# Antibody substitutions against an ArsR-type helix-turn-helix protein

A lone tryptophan, on a strand beside a histidine, marks the binding site on this bacterial HTH arsR-type domain-containing protein. The site also takes in a short helix bearing cysteine, alanines and glutamates, with more acidic residues in the flanking loops.

Target sequence: MKKTASAFKAIGEPNRLKIVELLSSGEKCVCEIEAALDLPQNLVSHHLRVLREADLITVCCEAQWKHYSLNKKSINSLAKNLQNLTHKKCSNISPRKSCTL

Starting antibody Fv: VH: QVQLVQSGAEVKKPGESLKISCKGSGYTSRYLPIGWVRQKPGKGLEWVGIIFIRDSITRYSPSFQGLVTFSADKSSSTAYLQWSSLQASDTAIYYCARLNVGIPSYHMDVWGQGTTVTVSS VL: QSVLTQPPSASGTPGQRVTISCSGGSSNIGSNYVNWYQQLPATAPKLLIYNNNQRPSGVSDRFSGSKSGTSASLAISGLQSVDEADYFCAARGPRGILYLFGGGTKLTVL

Structures and outcomes alike are computed rather than measured, with each change in binding reflecting how a structure prediction model rates the interface. Numbering runs sequentially along each chain and follows no antibody scheme. Each mutant is made from the incumbent, the best design so far, and compared with it.

## 1. What does heavy-chain I57Y do in CDR-H2?

The mutant ranks far worse. Isoleucine rests against target K28, E32 and A36, whereas with tyrosine the model cannot place the antibody confidently. The larger ring may not fit against the helix. The starting design remains the incumbent.

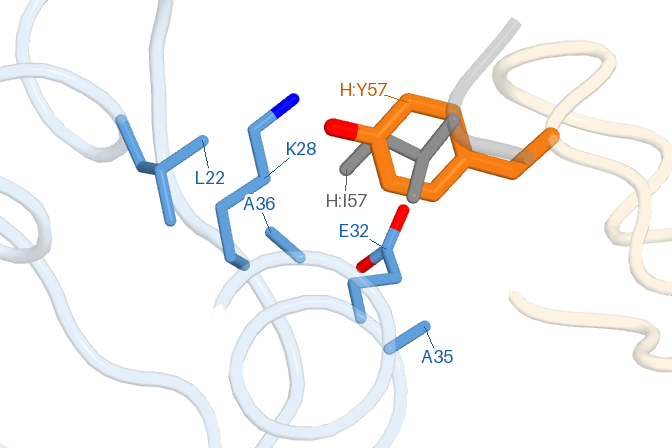
Heavy-chain I57Y, with the old side chain gray, the new one orange, and target residues including K28, E32 and A36 blue. In every panel, a dashed line is a polar contact in that particular model; the description keeps to bonds found in a majority of the models.

## 2. How does light-chain G96K fare in CDR-L3?

It is predicted to bind more weakly and is dropped. Glycine makes a backbone-to-backbone hydrogen bond with target L39, and the lysine mutant has no reliable pose. Such a close approach probably leaves little room for a side chain.

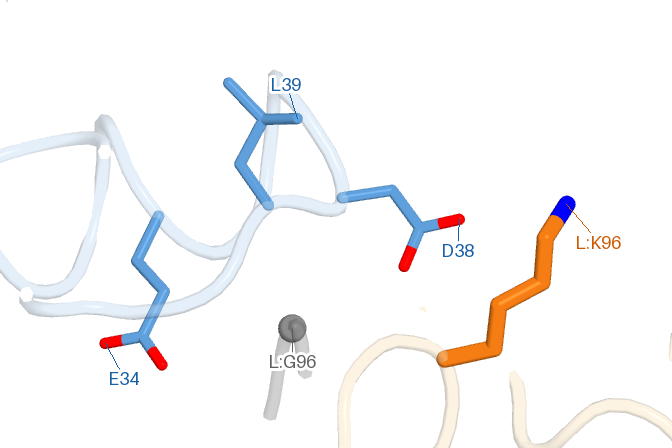
Light-chain G96K, overlaid on the earlier pose near target E34, D38 and L39.

## 3. What follows from heavy-chain R30M in CDR-H1?

This mutant is expected to be a weaker binder, so arginine stays. It forms salt bridges with target E27 and E62, and both touches and hydrogen-bonds to target H67. The mutant's placement is uncertain, but neutral methionine cannot pair with those acids, a likely cause of the decline.

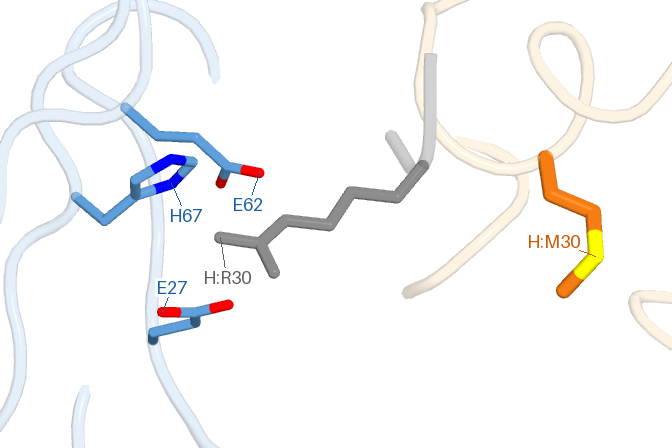
Heavy-chain R30M, overlaid on the earlier pose near target E27, E62 and H67.

## 4. What is the effect of heavy-chain F52R in CDR-H2?

By the model, the mutant is far less likely to bind. Phenylalanine lies against target C31 and E32, and no convincing complex emerges with arginine. Although an acid is nearby, this spot seems to suit a flat, nonpolar ring. Phenylalanine is retained.

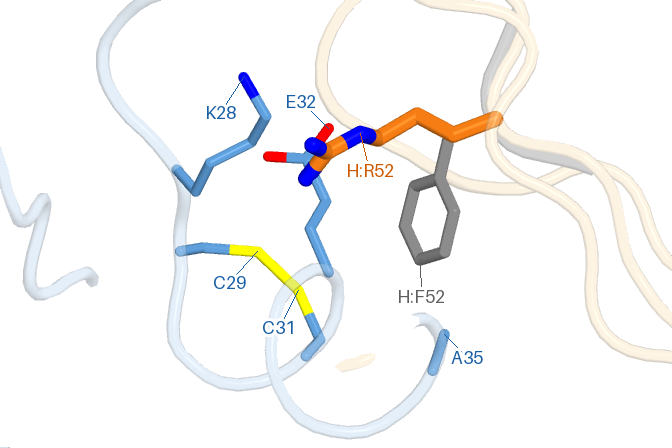
Heavy-chain F52R, overlaid on the earlier pose near target C31, E32 and A35.

## 5. What happens with heavy-chain R54T + light-chain G96D?

The pair ranks far worse and is discarded. In CDR-H2, the arginine bridges to target E27 and E32 and hydrogen-bonds to the E27 backbone, despite the like charge of target K28 nearby. The glycine bonds to the target L39 backbone.

No dependable pose results. Threonine cannot form salt bridges, and aspartate brings negative charge to an acidic surface, so either or both could be responsible.

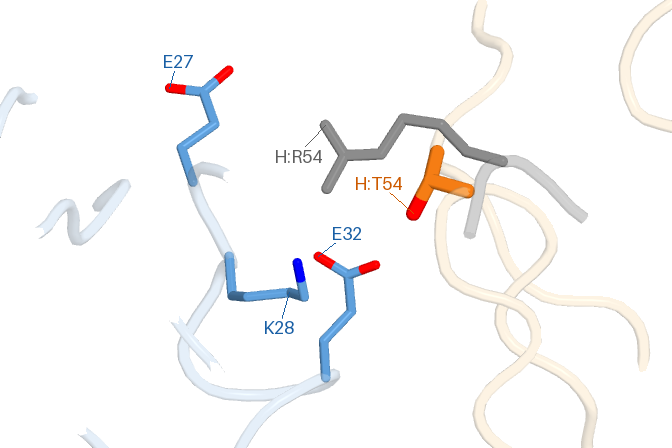
Heavy-chain R54T, overlaid on the earlier pose near target E27, K28 and E32.

## 6. How does CDR-H3 respond to heavy-chain G102L + I103L?

The mutant is predicted to bind far more weakly, and neither substitution is kept. Both original residues only graze target Q64, with the glycine also brushing W65, and the mutant cannot be placed with confidence. Such light contacts do not explain the loss, though crowding or an altered loop shape might.

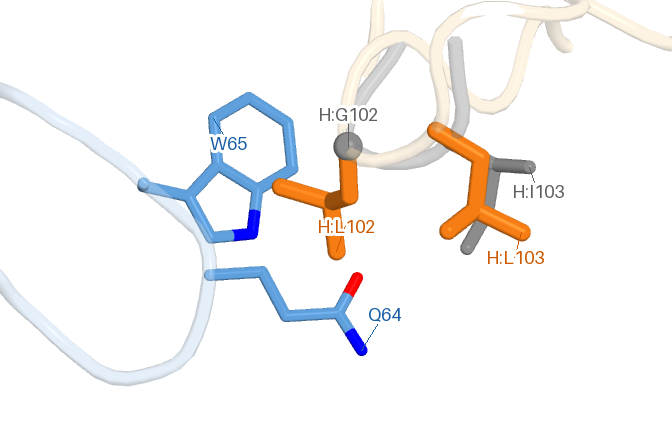
Heavy-chain G102L + I103L, overlaid on the earlier pose near target Q64 and W65.

## 7. What comes of heavy-chain D55Y + I57V in CDR-H2?

This pair is expected to be a much weaker binder and is set aside. Aspartate forms a salt bridge with target K28, while isoleucine covers target K28, E32 and A36. The mutant's pose is unresolved. Lost charge, added bulk and shorter nonpolar reach are all possible causes that cannot be separated here.

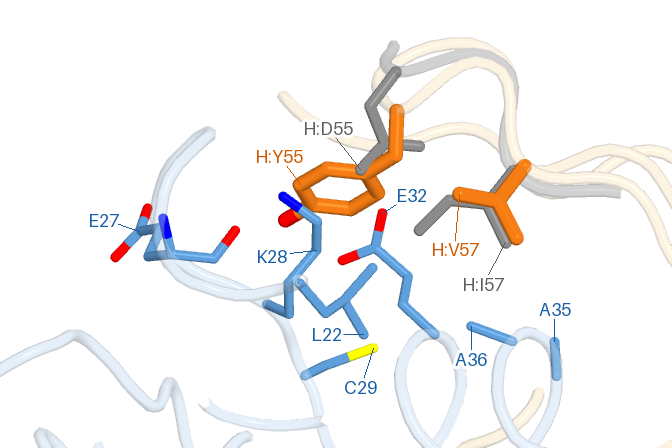
Heavy-chain D55Y + I57V, overlaid on the earlier pose near target K28, E32 and A36.

## 8. Where does heavy-chain D55T rank?

It ranks worse, leaving the incumbent unchanged. The antibody adopts a different pose, with threonine only skimming target C31 and E34. Aspartate's salt bridge to target K28 appears to be worth more than any relief from its closeness to negatively charged target E32.

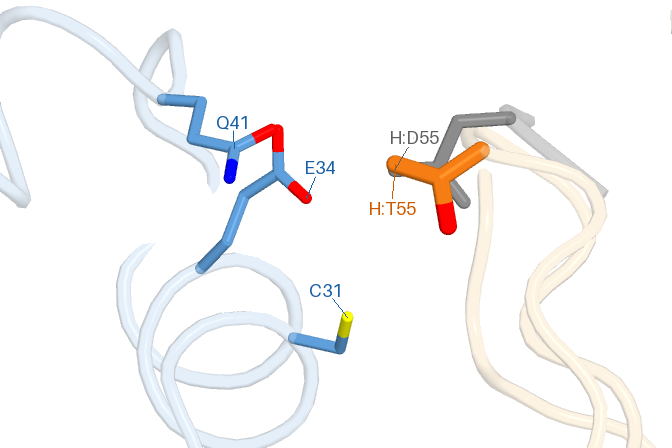
Heavy-chain D55T near target C31, E34 and Q41, with the old binder overlaid on the mutant's pose.

## 9. What does light-chain P94Y do in CDR-L3?

The mutant is predicted to bind more tightly and becomes the incumbent. Proline scarcely reaches target P40, whereas tyrosine settles against it, and heavy-chain Y106 gains a hydrogen bond to target E34. Aromatic rings pack well on proline, but freeing the binder's loop from its own rigid proline may also help.

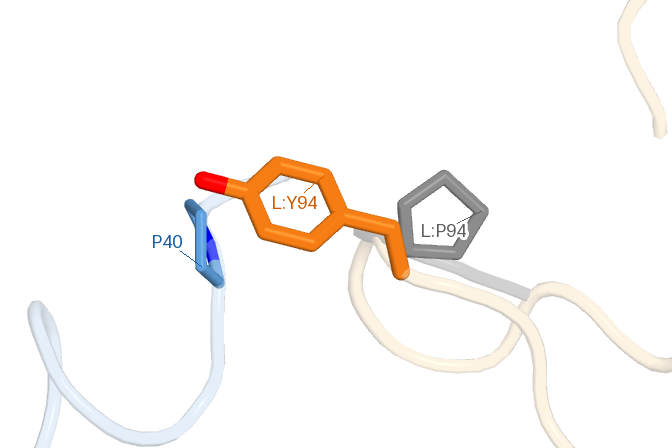
Light-chain P94Y beside target P40.

## 10. How does heavy-chain Y31F play out in CDR-H1?

The model finds it less likely to bind, so tyrosine stays. That residue nestles among target C29, E32, W65 and H67 and hydrogen-bonds to H67. Phenylalanine ends up elsewhere, faintly touching target A35 and D38. Heavy-chain R30 and V101 also lose their packing on target H67 and W65, respectively. Since only a hydroxyl is removed, its hydrogen bond probably helps orient the antibody.

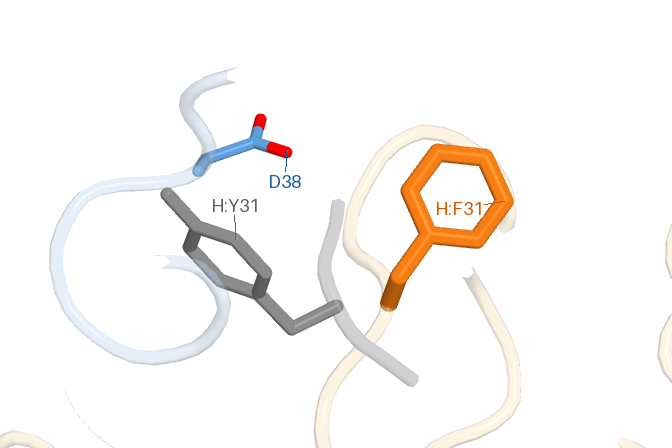
Heavy-chain Y31F near target D38, with the old binder overlaid on the mutant's pose.

## 11. What about heavy-chain F52N?

It ranks far worse and is not kept. Small, polar asparagine replaces the ring covering target C31 and E32, and the model finds no trustworthy arrangement. Together with the arginine result, this suggests a need for broad nonpolar packing here.

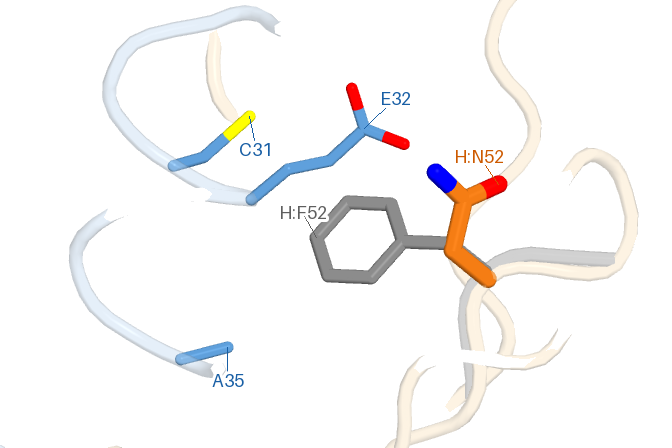
Heavy-chain F52N, overlaid on the earlier pose near target C31, E32 and A35.

## 12. What happens with heavy-chain R59W + light-chain Y94E?

The mutant is expected to be a stronger binder, and both substitutions carry forward. In CDR-H2, tryptophan preserves arginine's packing on target A35 and D38, exchanging the D38 salt bridge for a hydrogen bond. Glutamate gives up tyrosine's packing and merely brushes target P40 and Q41. Elsewhere, light-chain I97 gains contact with target E34, while heavy-chain V101 loses its packing on target W65.

The broad indole ring may suit the small alanine surface, but neither substitution is tested alone, so neither can take the credit.

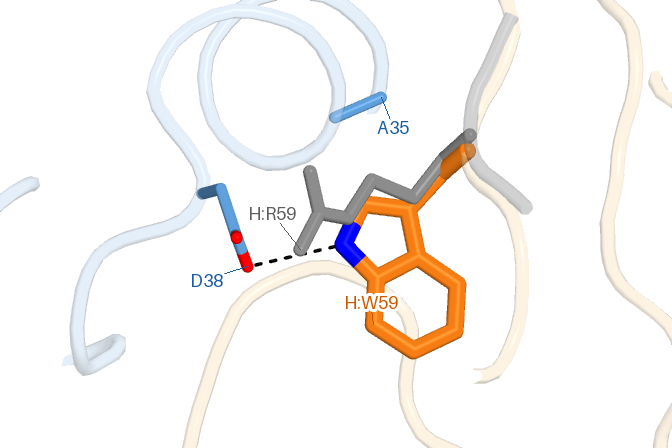
Heavy-chain R59W beside target A35 and D38.

## 13. How does light-chain E94L compare?

It ranks about the same, and glutamate stays. Where glutamate hardly meets target P40 and Q41, leucine hydrogen-bonds to Q41 through its backbone. Light-chain N32 loses its own bond to target Q41, so the changes may cancel.

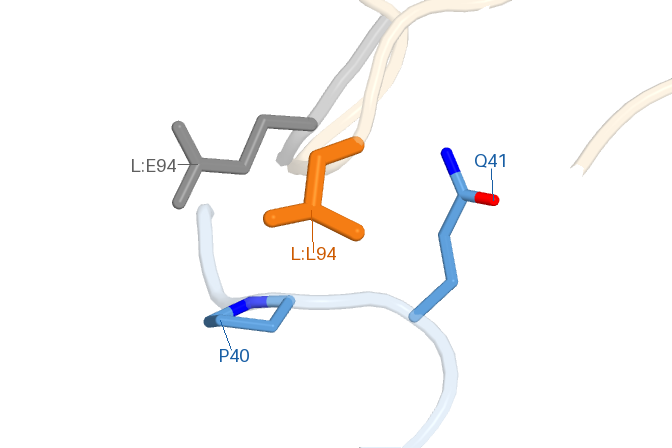
Light-chain E94L beside target P40 and Q41.

## 14. What follows from light-chain R95H in CDR-L3?

Predicted binding is essentially unchanged, so arginine remains. Both side chains lie along target D38, L39 and P40. Histidine offers a hydrogen bond to D38 in place of arginine's salt bridge and bond to the D38 backbone, and heavy-chain V101 regains target W65. The shared packing may matter more than the charge.

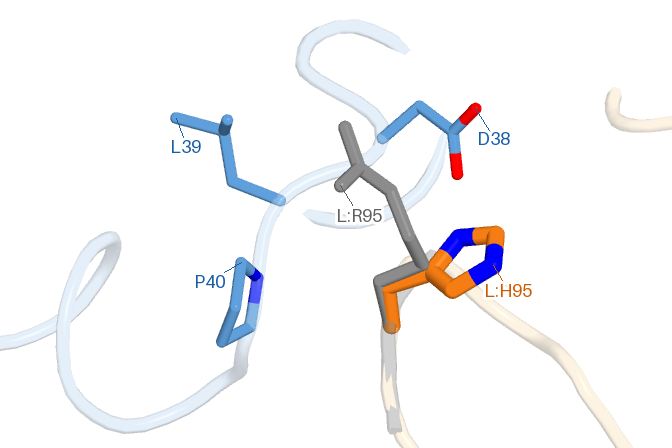
Light-chain R95H beside target D38, L39 and P40.

## 15. What is the effect of heavy-chain V101T in CDR-H3?

By the model, this mutant is more likely to bind, and it becomes the incumbent. Threonine keeps valine's branched shape, with a hydroxyl replacing a methyl group. Both rest on target C31, so the contacts do not explain the gain.

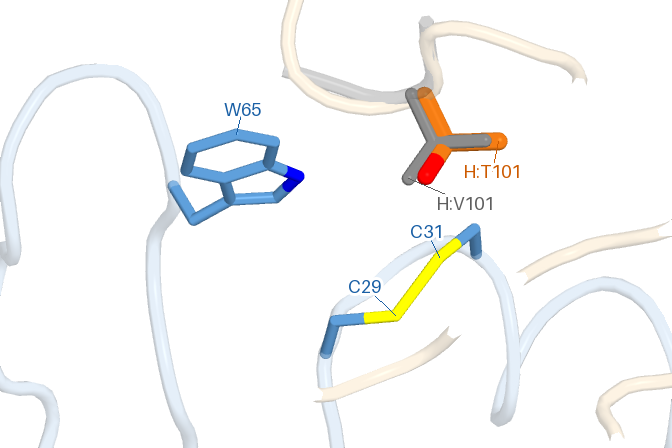
Heavy-chain V101T beside target C29, C31 and W65.

## 16. How does heavy-chain G102N fare?

It ranks about level with the incumbent and is not adopted. Asparagine turns glycine's glancing contact with target Q64 and W65 into packing and adds a hydrogen bond to W65. The cost of stripping water from the amide may offset these contacts.

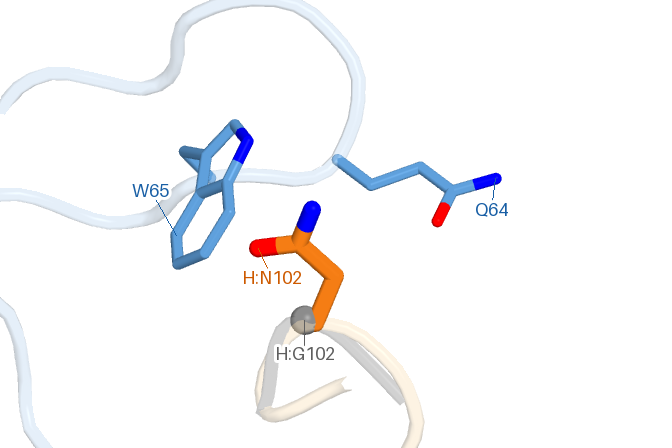
Heavy-chain G102N beside target Q64 and W65.

## Which design ranks best overall?

It is the fifteenth mutant, which differs from the start by heavy-chain R59W + V101T and light-chain P94E. It ranks far better than the starting design, and its interface is predicted with confidence.

Final sequence: VH: QVQLVQSGAEVKKPGESLKISCKGSGYTSRYLPIGWVRQKPGKGLEWVGIIFIRDSITWYSPSFQGLVTFSADKSSSTAYLQWSSLQASDTAIYYCARLNTGIPSYHMDVWGQGTTVTVSS VL: QSVLTQPPSASGTPGQRVTISCSGGSSNIGSNYVNWYQQLPATAPKLLIYNNNQRPSGVSDRFSGSKSGTSASLAISGLQSVDEADYFCAARGERGILYLFGGGTKLTVL

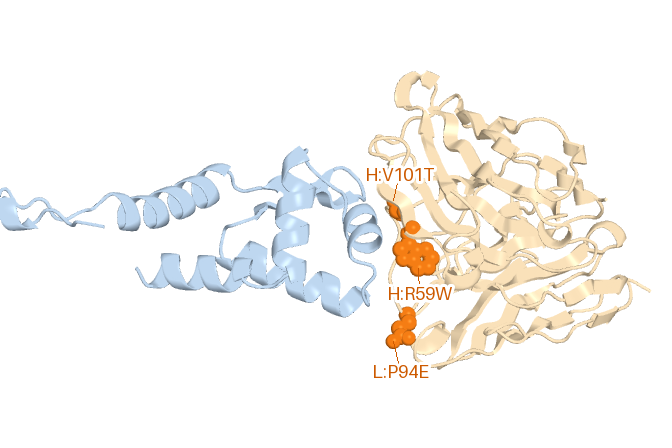
The whole final complex, with the target pale blue, the binder pale orange and side chains that differ from the start as orange spheres.

## What does this target want from a binder?

The predictions favor an aromatic core with matched charges around it. Heavy-chain Y31 needs its hydroxyl near target H67, and heavy-chain F52 its ring over target C31 and E32. Heavy-chain R30 should stay positive opposite target E27 and E62, heavy-chain D55 negative opposite target K28, and heavy-chain I57 aliphatic. Heavy-chain R54 also looks worth keeping, although it is changed only in a pair.

The model prefers threonine to valine at heavy-chain 101, and favors heavy-chain W59 together with light-chain E94. Along the target loop from D38 to P40, it favors glycine at light-chain 96 for a close backbone bond, while accepting varied replacements for proline at light-chain 94 and either arginine or histidine at light-chain 95.

The predictions argue against polar replacements for heavy-chain F52, a bulky ring at heavy-chain 57, charged side chains at light-chain 96, and paired leucines at heavy-chain 102 and 103.